# Substitutions in a nanobody against a DUF4129 protein

The target, a DUF4129 domain-containing protein from Thermus tengchongensis, or possibly one domain of it: MPSPEAHRTRALRDAGLAEGLAREAPEWATVLLAHAAHHLLLGWTFARAGEDPFPESYEAAYRRMKQAGVPRRARKIHRELTRLAWKARYLCPSEEEAKALHQQAQALWEEPLGVLPPP

The starting nanobody: QVQLQESGGGLVQAGGSLRLSCAASGRTFGIFSFGWFRQAPGKEREFVATITANGDSTYYTDSVKGRFTISRDNAKNTVYLQMNSLKPDDTAVYYCAALFGWALDPSRPTSYDYWGQGTQVTVSS

Predicted starting complex, target first:
Amino acid sequence: MPSPEAHRTRALRDAGLAEGLAREAPEWATVLLAHAAHHLLLGWTFARAGEDPFPESYEAAYRRMKQAGVPRRARKIHRELTRLAWKARYLCPSEEEAKALHQQAQALWEEPLGVLPPP
Amino acid sequence: QVQLQESGGGLVQAGGSLRLSCAASGRTFGIFSFGWFRQAPGKEREFVATITANGDSTYYTDSVKGRFTISRDNAKNTVYLQMNSLKPDDTAVYYCAALFGWALDPSRPTSYDYWGQGTQVTVSS
């Protein structure tokens, strides 16, 4: 099972990849920001509440995050990023639409996920 | 990518004060926690202070509590270490470090993702 720190490190890597793709493939940058938020919060959740049982769906992960005490603001940001990523992956956005999705996702990243207390 | 540059080190007499600055470049300053570490000659790098991303929580090693204050200014992308009542034992190279999000133990150097080059602080008797 990946450690809580491994999830945090993956979140950092995914956020860096999103930055690198923002101009060329803003739809994929959007997906990567959602993935980064997921790993950051999941790692925090595991640090606080343990890894067992491992959640095998997004819905199970959301329940574990709420039960572990992830703040409501952070959970709302995560859900909205996931929704934007779904549009980016499946709705075949135009170049302009992909840039707009990414701008929305990036603005949510400017809201501090750093409101998390220490786990 | 985050780049860190420390400044404000120097020579000071015991009982004096210094303020160290750590200028951070790169995006998303607000999602990083920051720490100060120090390394005296012949010793391992030791934890001094850390501040959380939102600035609400600070932690200090025991030998500096009440004398040192870590702070951050998100508008300037800068972290500070105010060092008062300096002692010769505070002589070291001081390093700023950045940590993405959260850590299990922010007093450990291995928790930090990016490091500055260090600034020398020398406290004379």
């Amino acid at each position: 099972m990946p450690s809580p720190e491994a999830h945090r490190t993956r979140a950092l890597r995914d956020a860096g990849l999103a930055e690198g793709l923002a101009r060329e493939a803003p739809e994929w940058a959007t997906v990567l920001l959602a993935h980064a938020a997921h790993h950051l919060l999941l790692g925090w959740t595991f640090a606080r509440a343990g890894e067992d049982p491992f959640p095998e769906s997004y819905e199970a992960a959301y329940r574990r995050m709420k039960q572990a005490g992830v703040p409501r603001r952070a959970r709302k940001i995560h859900r909205e990023l996931t929704r934007l990523a779904w549009k980016a992956r499946y709705l075949c956005p135009s170049e302009e639409e992909a840039k707009a999705l990414h701008q929305q996702a990036q603005a949510l990243w400017e809201e501090p996920l750093g409101v998390l207390p220490p786990p | 990518q985050v780049q860190l540059q420390e400044s404000g080190g120097g020579l000071v007499q015991a009982g004096g004060s210094l303020r160290l600055s750590c200028a951070a470049s790169g995006r998303t300053f607000g999602i990083f926690s920051f720490g100060w570490f120090r390394q005296a000659p012949g010793k391992e790098r030791e934890f001094v202070a850390t501040i959380t991303a939102n600035g609400d929580s600070t932690y200090y090693t025991d030998s500096v509590k009440g004398r040192f204050t870590i702070s951050r200014d998100n508008a300037k992308n800068t972290v500070y270490l105010q060092m008062n009542s300096l002692k010769p034992d505070d002589t070291a190279v001081y390093y700023c470090a950045a940590l993405f999000g959260w850590a299990l133990d922010p007093s450990r150097p291995t928790s930090y993702d990016y490091w500055g080059q260090g600034t020398q602080v020398t406290v004379s008797s």

The site is mostly helical, with hydrophobic target residues such as L12, L40 and W109 bordered by the charged R8 and E19. The binder's CDR3 sets F100 and W102 against this surface and pairs D113 with target R8, while CDR1 contributes I31 and R27. Numbering runs sequentially along each chain, without an antibody scheme.

All structures here are computed, and every verdict on binding is a prediction rather than a measurement. Each step makes substitutions in the best binder so far, called the reference.

## Step 1: D113→K/Y114→F

Which direction does predicted binding move with D113→K/Y114→F?

Nowhere; it stays about flat, and the starting design remains the reference. In CDR3, K113 still touches target L12 but loses aspartate's salt bridge to target R8. Next door, F114 rests on that leucine, which tyrosine only grazes. Either the salt bridge matters little or the closer hydrophobic contact offsets its loss.

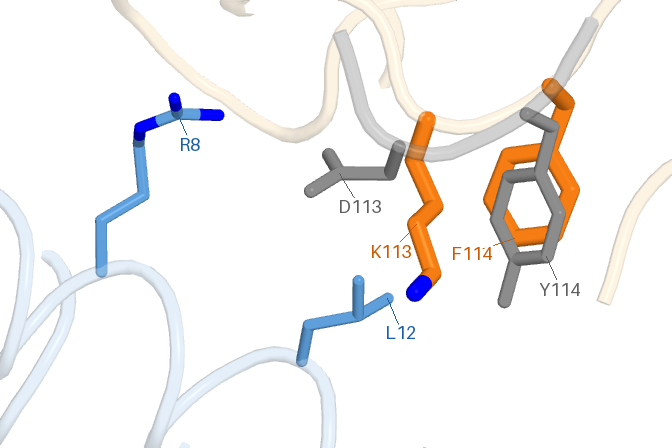
D113→K/Y114→F beside target R8 and L12, with old side chains gray, new ones orange and target residues blue. Here and below, any dashes link polar atoms that lie close in one sampled model; a bond that most other predictions lack is treated as absent in the text.

## Step 2: W102→V/D113→Y

How does W102→V/D113→Y look for predicted binding?

Very poor; it deteriorates sharply, and the reference stands. In the reference, binder W102 nestles among target P4, R8, L40, G43, W44, A47, L116 and P119, and its side chain hydrogen-bonds to the L40 backbone. Valine is much smaller and cannot make that bond, while Y113 lacks the charge to pair with target R8. The variant cannot be placed reliably, so blaming the lost tryptophan is an inference.

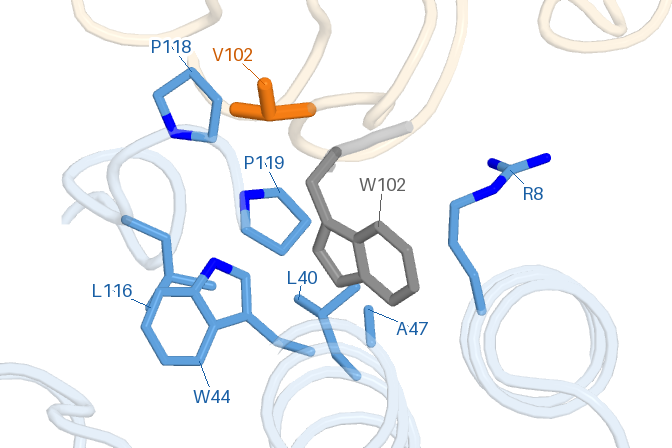
W102→V, laid onto the earlier design's pose, with target R8, L40, W44 and L116.

## Step 3: N54→Y/W102→I

Does N54→Y/W102→I tend to improve or spoil modelled binding?

It spoils it badly and is dropped. N54, in CDR2, only brushes target V115 beforehand, and the variant has no dependable position on the target. A second failure with a smaller aliphatic residue at binder position 102 suggests that greasiness cannot replace tryptophan's broad ring and hydrogen bond, though Y54 may contribute.

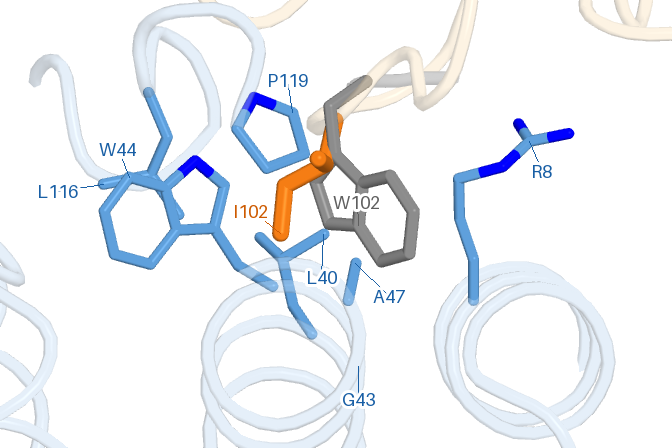
W102→I among target R8, L40, G43, W44 and A47.

## Step 4: Y59→Q/F100→L

Does Y59→Q/F100→L help or hurt the prediction?

It helps, and this variant becomes the reference. Binder L100 keeps the backbone hydrogen bond to target R8 and the contacts with A11, L12 and L40, but gives up phenylalanine's reach to A15 and W109. In CDR2, Q59 loses tyrosine's faint touch on target P118. Elsewhere, binder R27 meets target E110 and binder S57 meets P118. The smaller leucine may let the nanobody settle differently, but neither substitution can be credited alone.

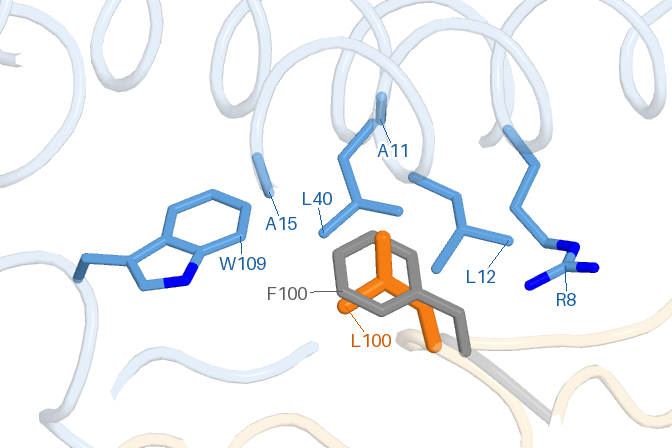
F100→L with target R8, A11, L12, A15, L40 and W109.

## Step 5: N54→I/A103→L

In predicted binding, is N54→I/A103→L an improvement or a regression over the reference?

A large regression, so it is set aside. Both original residues lie at the fringe, binder N54 near target V115 and L116, and A103 near target P119. No trustworthy arrangement emerges for the variant. Leucine might crowd the neighboring binder W102, but such light contacts do not explain the loss.

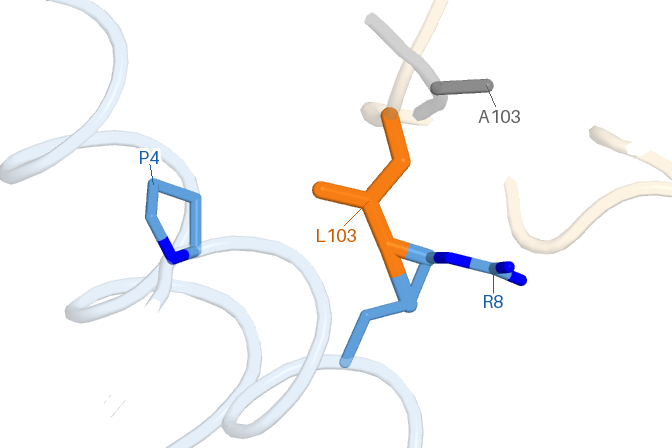
A103→L with target P4 and R8.

## Step 6: I31→F/T52→F

Which way does I31→F/T52→F move predicted binding?

Downward, so the reference is unchanged. In CDR1, I31 touches both target L40 and W109, whereas F31 keeps only W109. In CDR2, F52 meets target P118 as threonine does. Binder W102 picks up target A47, without rescuing the result. A flat ring may fit beside the target's leucine less well than a compact, branched chain.

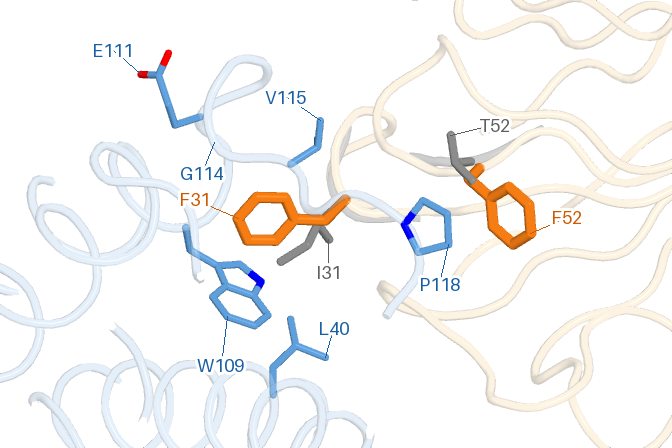
I31→F/T52→F with target L40, W109, V115 and P118.

## Step 7: R27→Y/L100→T

What is the predicted outlook for binding with R27→Y/L100→T?

Poor; it falls steeply, and neither substitution is kept. Binder Y27 loses arginine's contact with target E110. T100 retains the backbone bond to target R8 and touches L12, but no longer reaches A11 or L40. Binder T52 and S57 also leave target P118. Threonine is probably too short and polar for this hydrophobic patch, although the lost arginine may matter too.

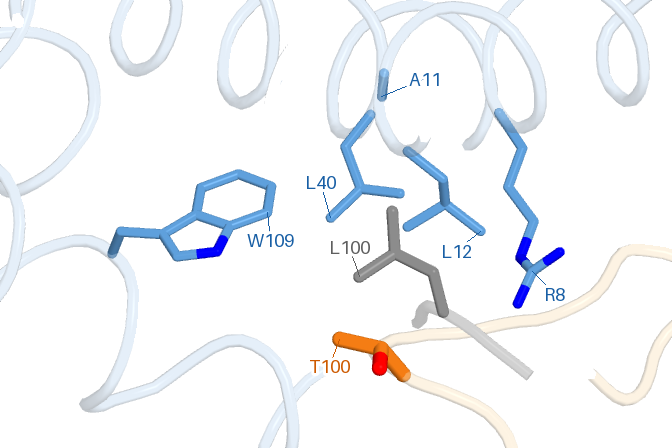
L100→T with target R8, A11, L12, L40 and W109.

## Step 8: T28→S/N54→W

Is T28→S/N54→W expected to improve or spoil binding?

It seems to do neither, and the reference stays. In CDR1, S28 turns a glancing contact into a hydrogen bond with target W109. Binder W54 spreads over target L40, L113 and L116, much more than asparagine reaches. Meanwhile, binder T52 and S57 come away from target P118, so gains and losses may cancel.

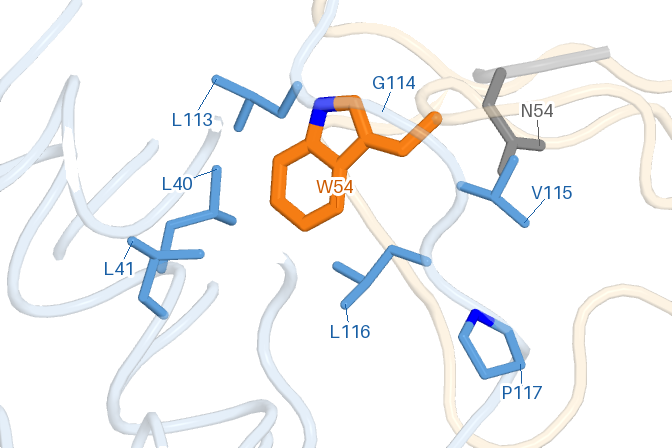
N54→W with target L40, L113, V115 and L116.

## Step 9: G101→E/D113→K

Does G101→E/D113→K help or hurt modelled binding?

It hurts a great deal and is discarded. The variant has no reliable placement. K113 cannot keep the salt bridge to target R8, but it is tolerated in step 1, in a different background. Suspicion therefore falls on binder position 101, where glycine sits just off target L40 and glutamate would bring bulk and charge to a hydrophobic surface.

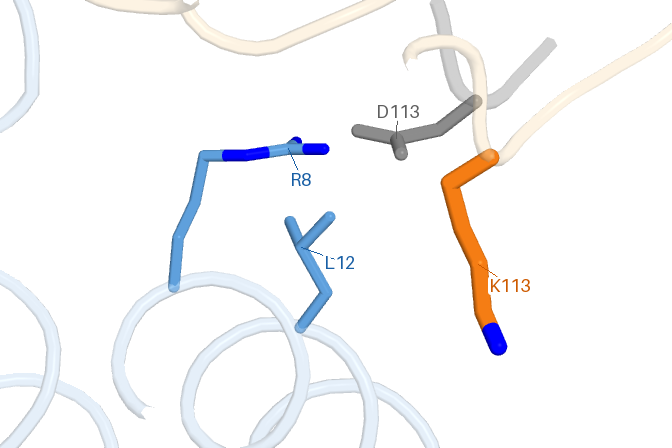
D113→K with target R8 and L12.

## Step 10: G101→S/L104→F

Is G101→S/L104→F a predicted improvement or a regression?

A regression, leaving the reference in place. In CDR3, S101 makes fuller contact with target L40 than glycine does, while F104 keeps only a trace of leucine's contact with target E5. Binder W102 gains target A47. The loop may need glycine's flexibility, or the ring at 104 may fit poorly; this pair cannot separate the two.

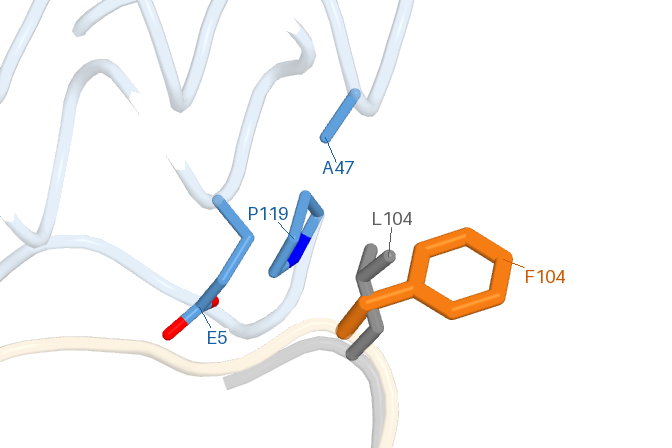
L104→F with target E5, A47 and P119.

## Step 11: T52→A/Y114→F

Where does predicted binding go with T52→A/Y114→F?

Upward, and this becomes the new reference. Binder A52 gives up threonine's contact with target P118, while F114 lies against target L12 as tyrosine does. The notable change is at the binder's first residue: Q1 trades a backbone hydrogen bond with target E19 for a bond to the L12 backbone and contacts with A15 and G16. Removing the tyrosine hydroxyl may make room for this, but Y114→F brings no net gain alongside D113→K in step 1, so the credit stays shared.

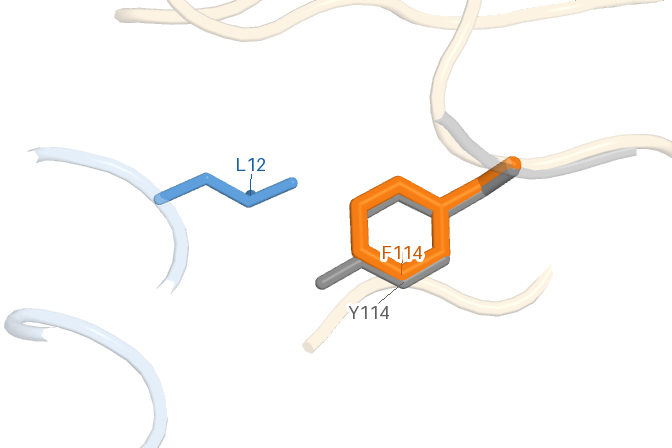
Y114→F beside target L12.

## Step 12: T28→S/A53→V

How does T28→S/A53→V look for modelled binding?

Unremarkable, with binding about unchanged and the reference retained. Binder S28, like threonine, only skims target Q106, W109 and E110, without the hydrogen bond seen in step 8. In CDR2, V53 touches target P112 in place of alanine's contact with target G114. Both positions seem to tolerate modest changes.

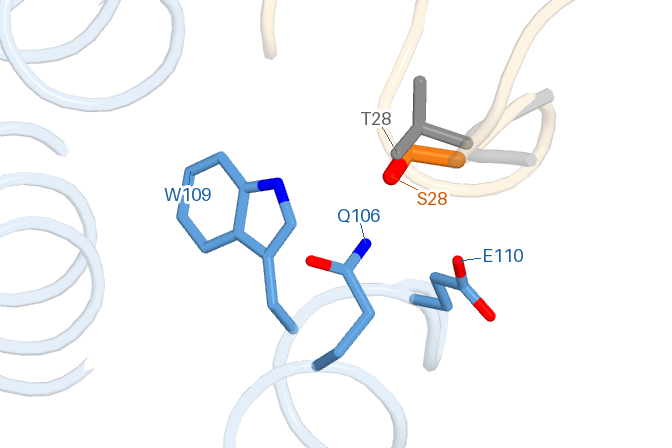
T28→S with target Q106, W109 and E110.

## Step 13: L100→K/L104→I

Does L100→K/L104→I tend to improve or spoil predicted binding?

It spoils it severely and is not carried forward. Binder K100 keeps the backbone bond to target R8 and touches L12 and W109, but loses A11 and L40. I104 sits more closely against target P4, E5 and A47 than leucine does, while binder Q1 loses its hold around target L12, A15 and G16. A positive charge in a hydrophobic patch, close to the target's arginine, is the likelier problem.

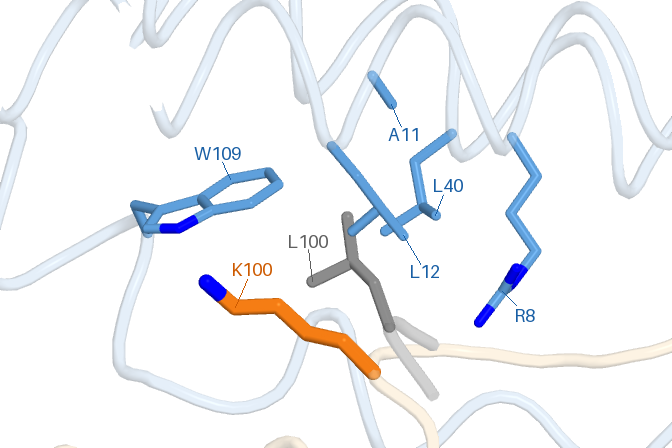
L100→K with target R8, A11, L12, L40 and W109.

## Step 14: L100→E/S111→Y

Is L100→E/S111→Y predicted to help or hurt?

It hurts heavily, so the reference holds. No convincing bound arrangement is found. Binder L100 normally lies against target A11, L12, L40 and W109, whereas S111, also in CDR3, merely brushes target R8. With threonine, lysine and now glutamate all in losing variants, position 100 appears to need a hydrophobic side chain, though the bulky Y111 could add to the damage.

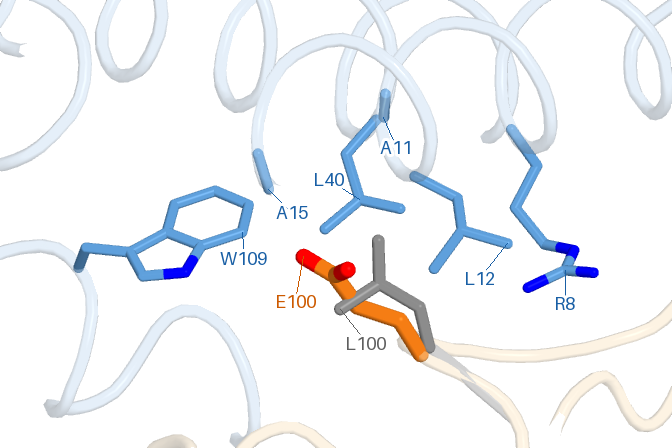
L100→E, laid onto the earlier design's pose, with target R8, A11, L12, L40 and W109.

## Step 15: I31→F/L104→W

For predicted binding, does I31→F/L104→W mark an improvement or a regression?

A steep regression, and it is left behind. In the reference, binder I31 fits against target L40, W109 and L113, and L104 lightly touches target E5 and A47. The variant cannot be positioned with any certainty. Aromatic residues at each position also feature in earlier losses, so either ring could be too bulky.

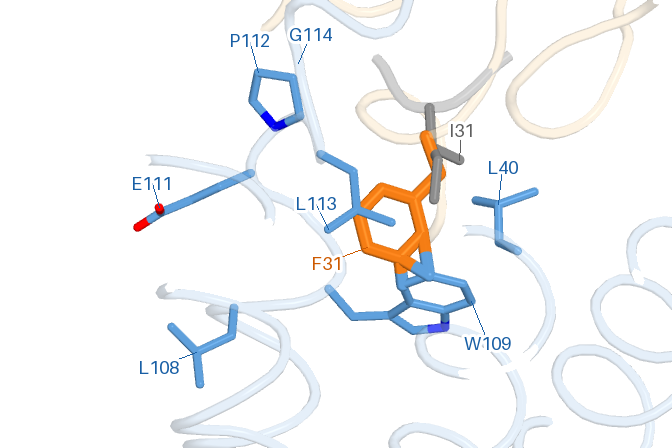
I31→F with target L40, W109 and L113.

## Step 16: I31→Y/A52→S

Which direction does modelled binding take with I31→Y/A52→S?

Far downward, and the reference stays. Binder Y31 hydrogen-bonds to the backbone of target W109 and touches W109, P112 and L113, but loses L40. S52 restores a contact with target P118, and binder L104 gains a backbone bond to target E5. However, binder N54 loses its backbone-to-backbone bond with target G114. The ring may displace the neighboring CDR2, at a cost the new bonds do not repay.

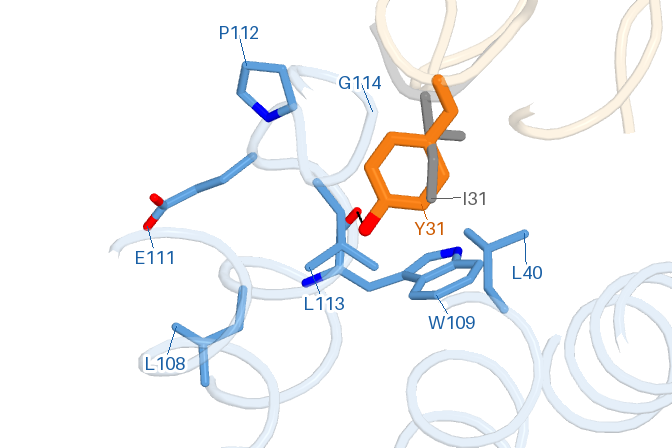
I31→Y with target L40, W109, P112 and L113.

## Step 17: N54→I/F114→W

How do the predictions look for N54→I/F114→W?

Very poor; binding deteriorates markedly, and the variant is dropped. Binder I54 still touches target V115 but loses the backbone bond to target G114, perhaps because a branched side chain restricts the loop's shape. Binder W114 still meets target L12, yet Q1 loses its contacts with target L12, A15 and G16, possibly crowded out by the larger ring. Either change could be responsible.

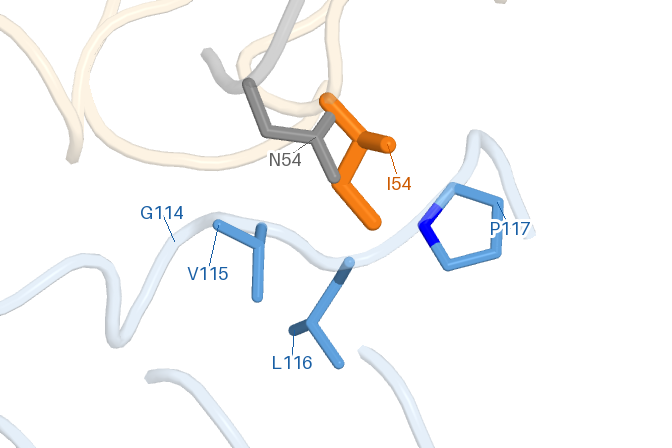
N54→I with target G114, V115, L116 and P117.

## The final design

The best design comes from step 11 and carries T52→A/Y59→Q/F100→L/Y114→F. It is predicted to bind far better than the start, with a confidently modelled interface.

Its sequence: QVQLQESGGGLVQAGGSLRLSCAASGRTFGIFSFGWFRQAPGKEREFVATIAANGDSTQYTDSVKGRFTISRDNAKNTVYLQMNSLKPDDTAVYYCAALLGWALDPSRPTSYDFWGQGTQVTVSS

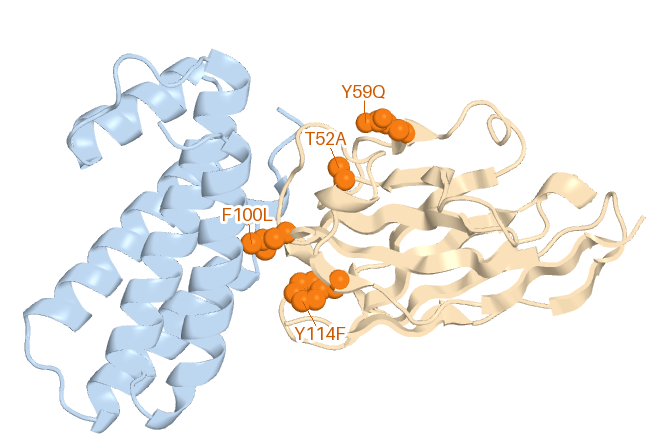
The whole final complex, with the target pale blue, the binder pale orange and side chains that differ from the start as orange spheres.

## What does this target want from a binder?

The predictions favor a hydrophobic core supplied by CDR3. Binder W102 fills the hollow around target L40, G43 and W44, and L100 covers target A11, L12, L40 and W109, with both backbones bonding to target R8. A compact isoleucine at binder position 31 completes the contact with target L40, W109 and L113.

Around that core, the favored design has F114 against target L12, Q1 beside target A15 and G16, a small alanine at 52, and N54 bonded to the target G114 backbone. Binder R27 and D113 form salt bridges with target E110 and R8, although the latter can be lost without a net penalty in one pairing.

The predictions argue against smaller aliphatic residues at binder position 102, polar or charged ones at 100, aromatic rings at 31 or 104, isoleucine at 54, and replacing glycine at 101. Each warning rests on paired substitutions, so the recurring patterns deserve more trust than any single step.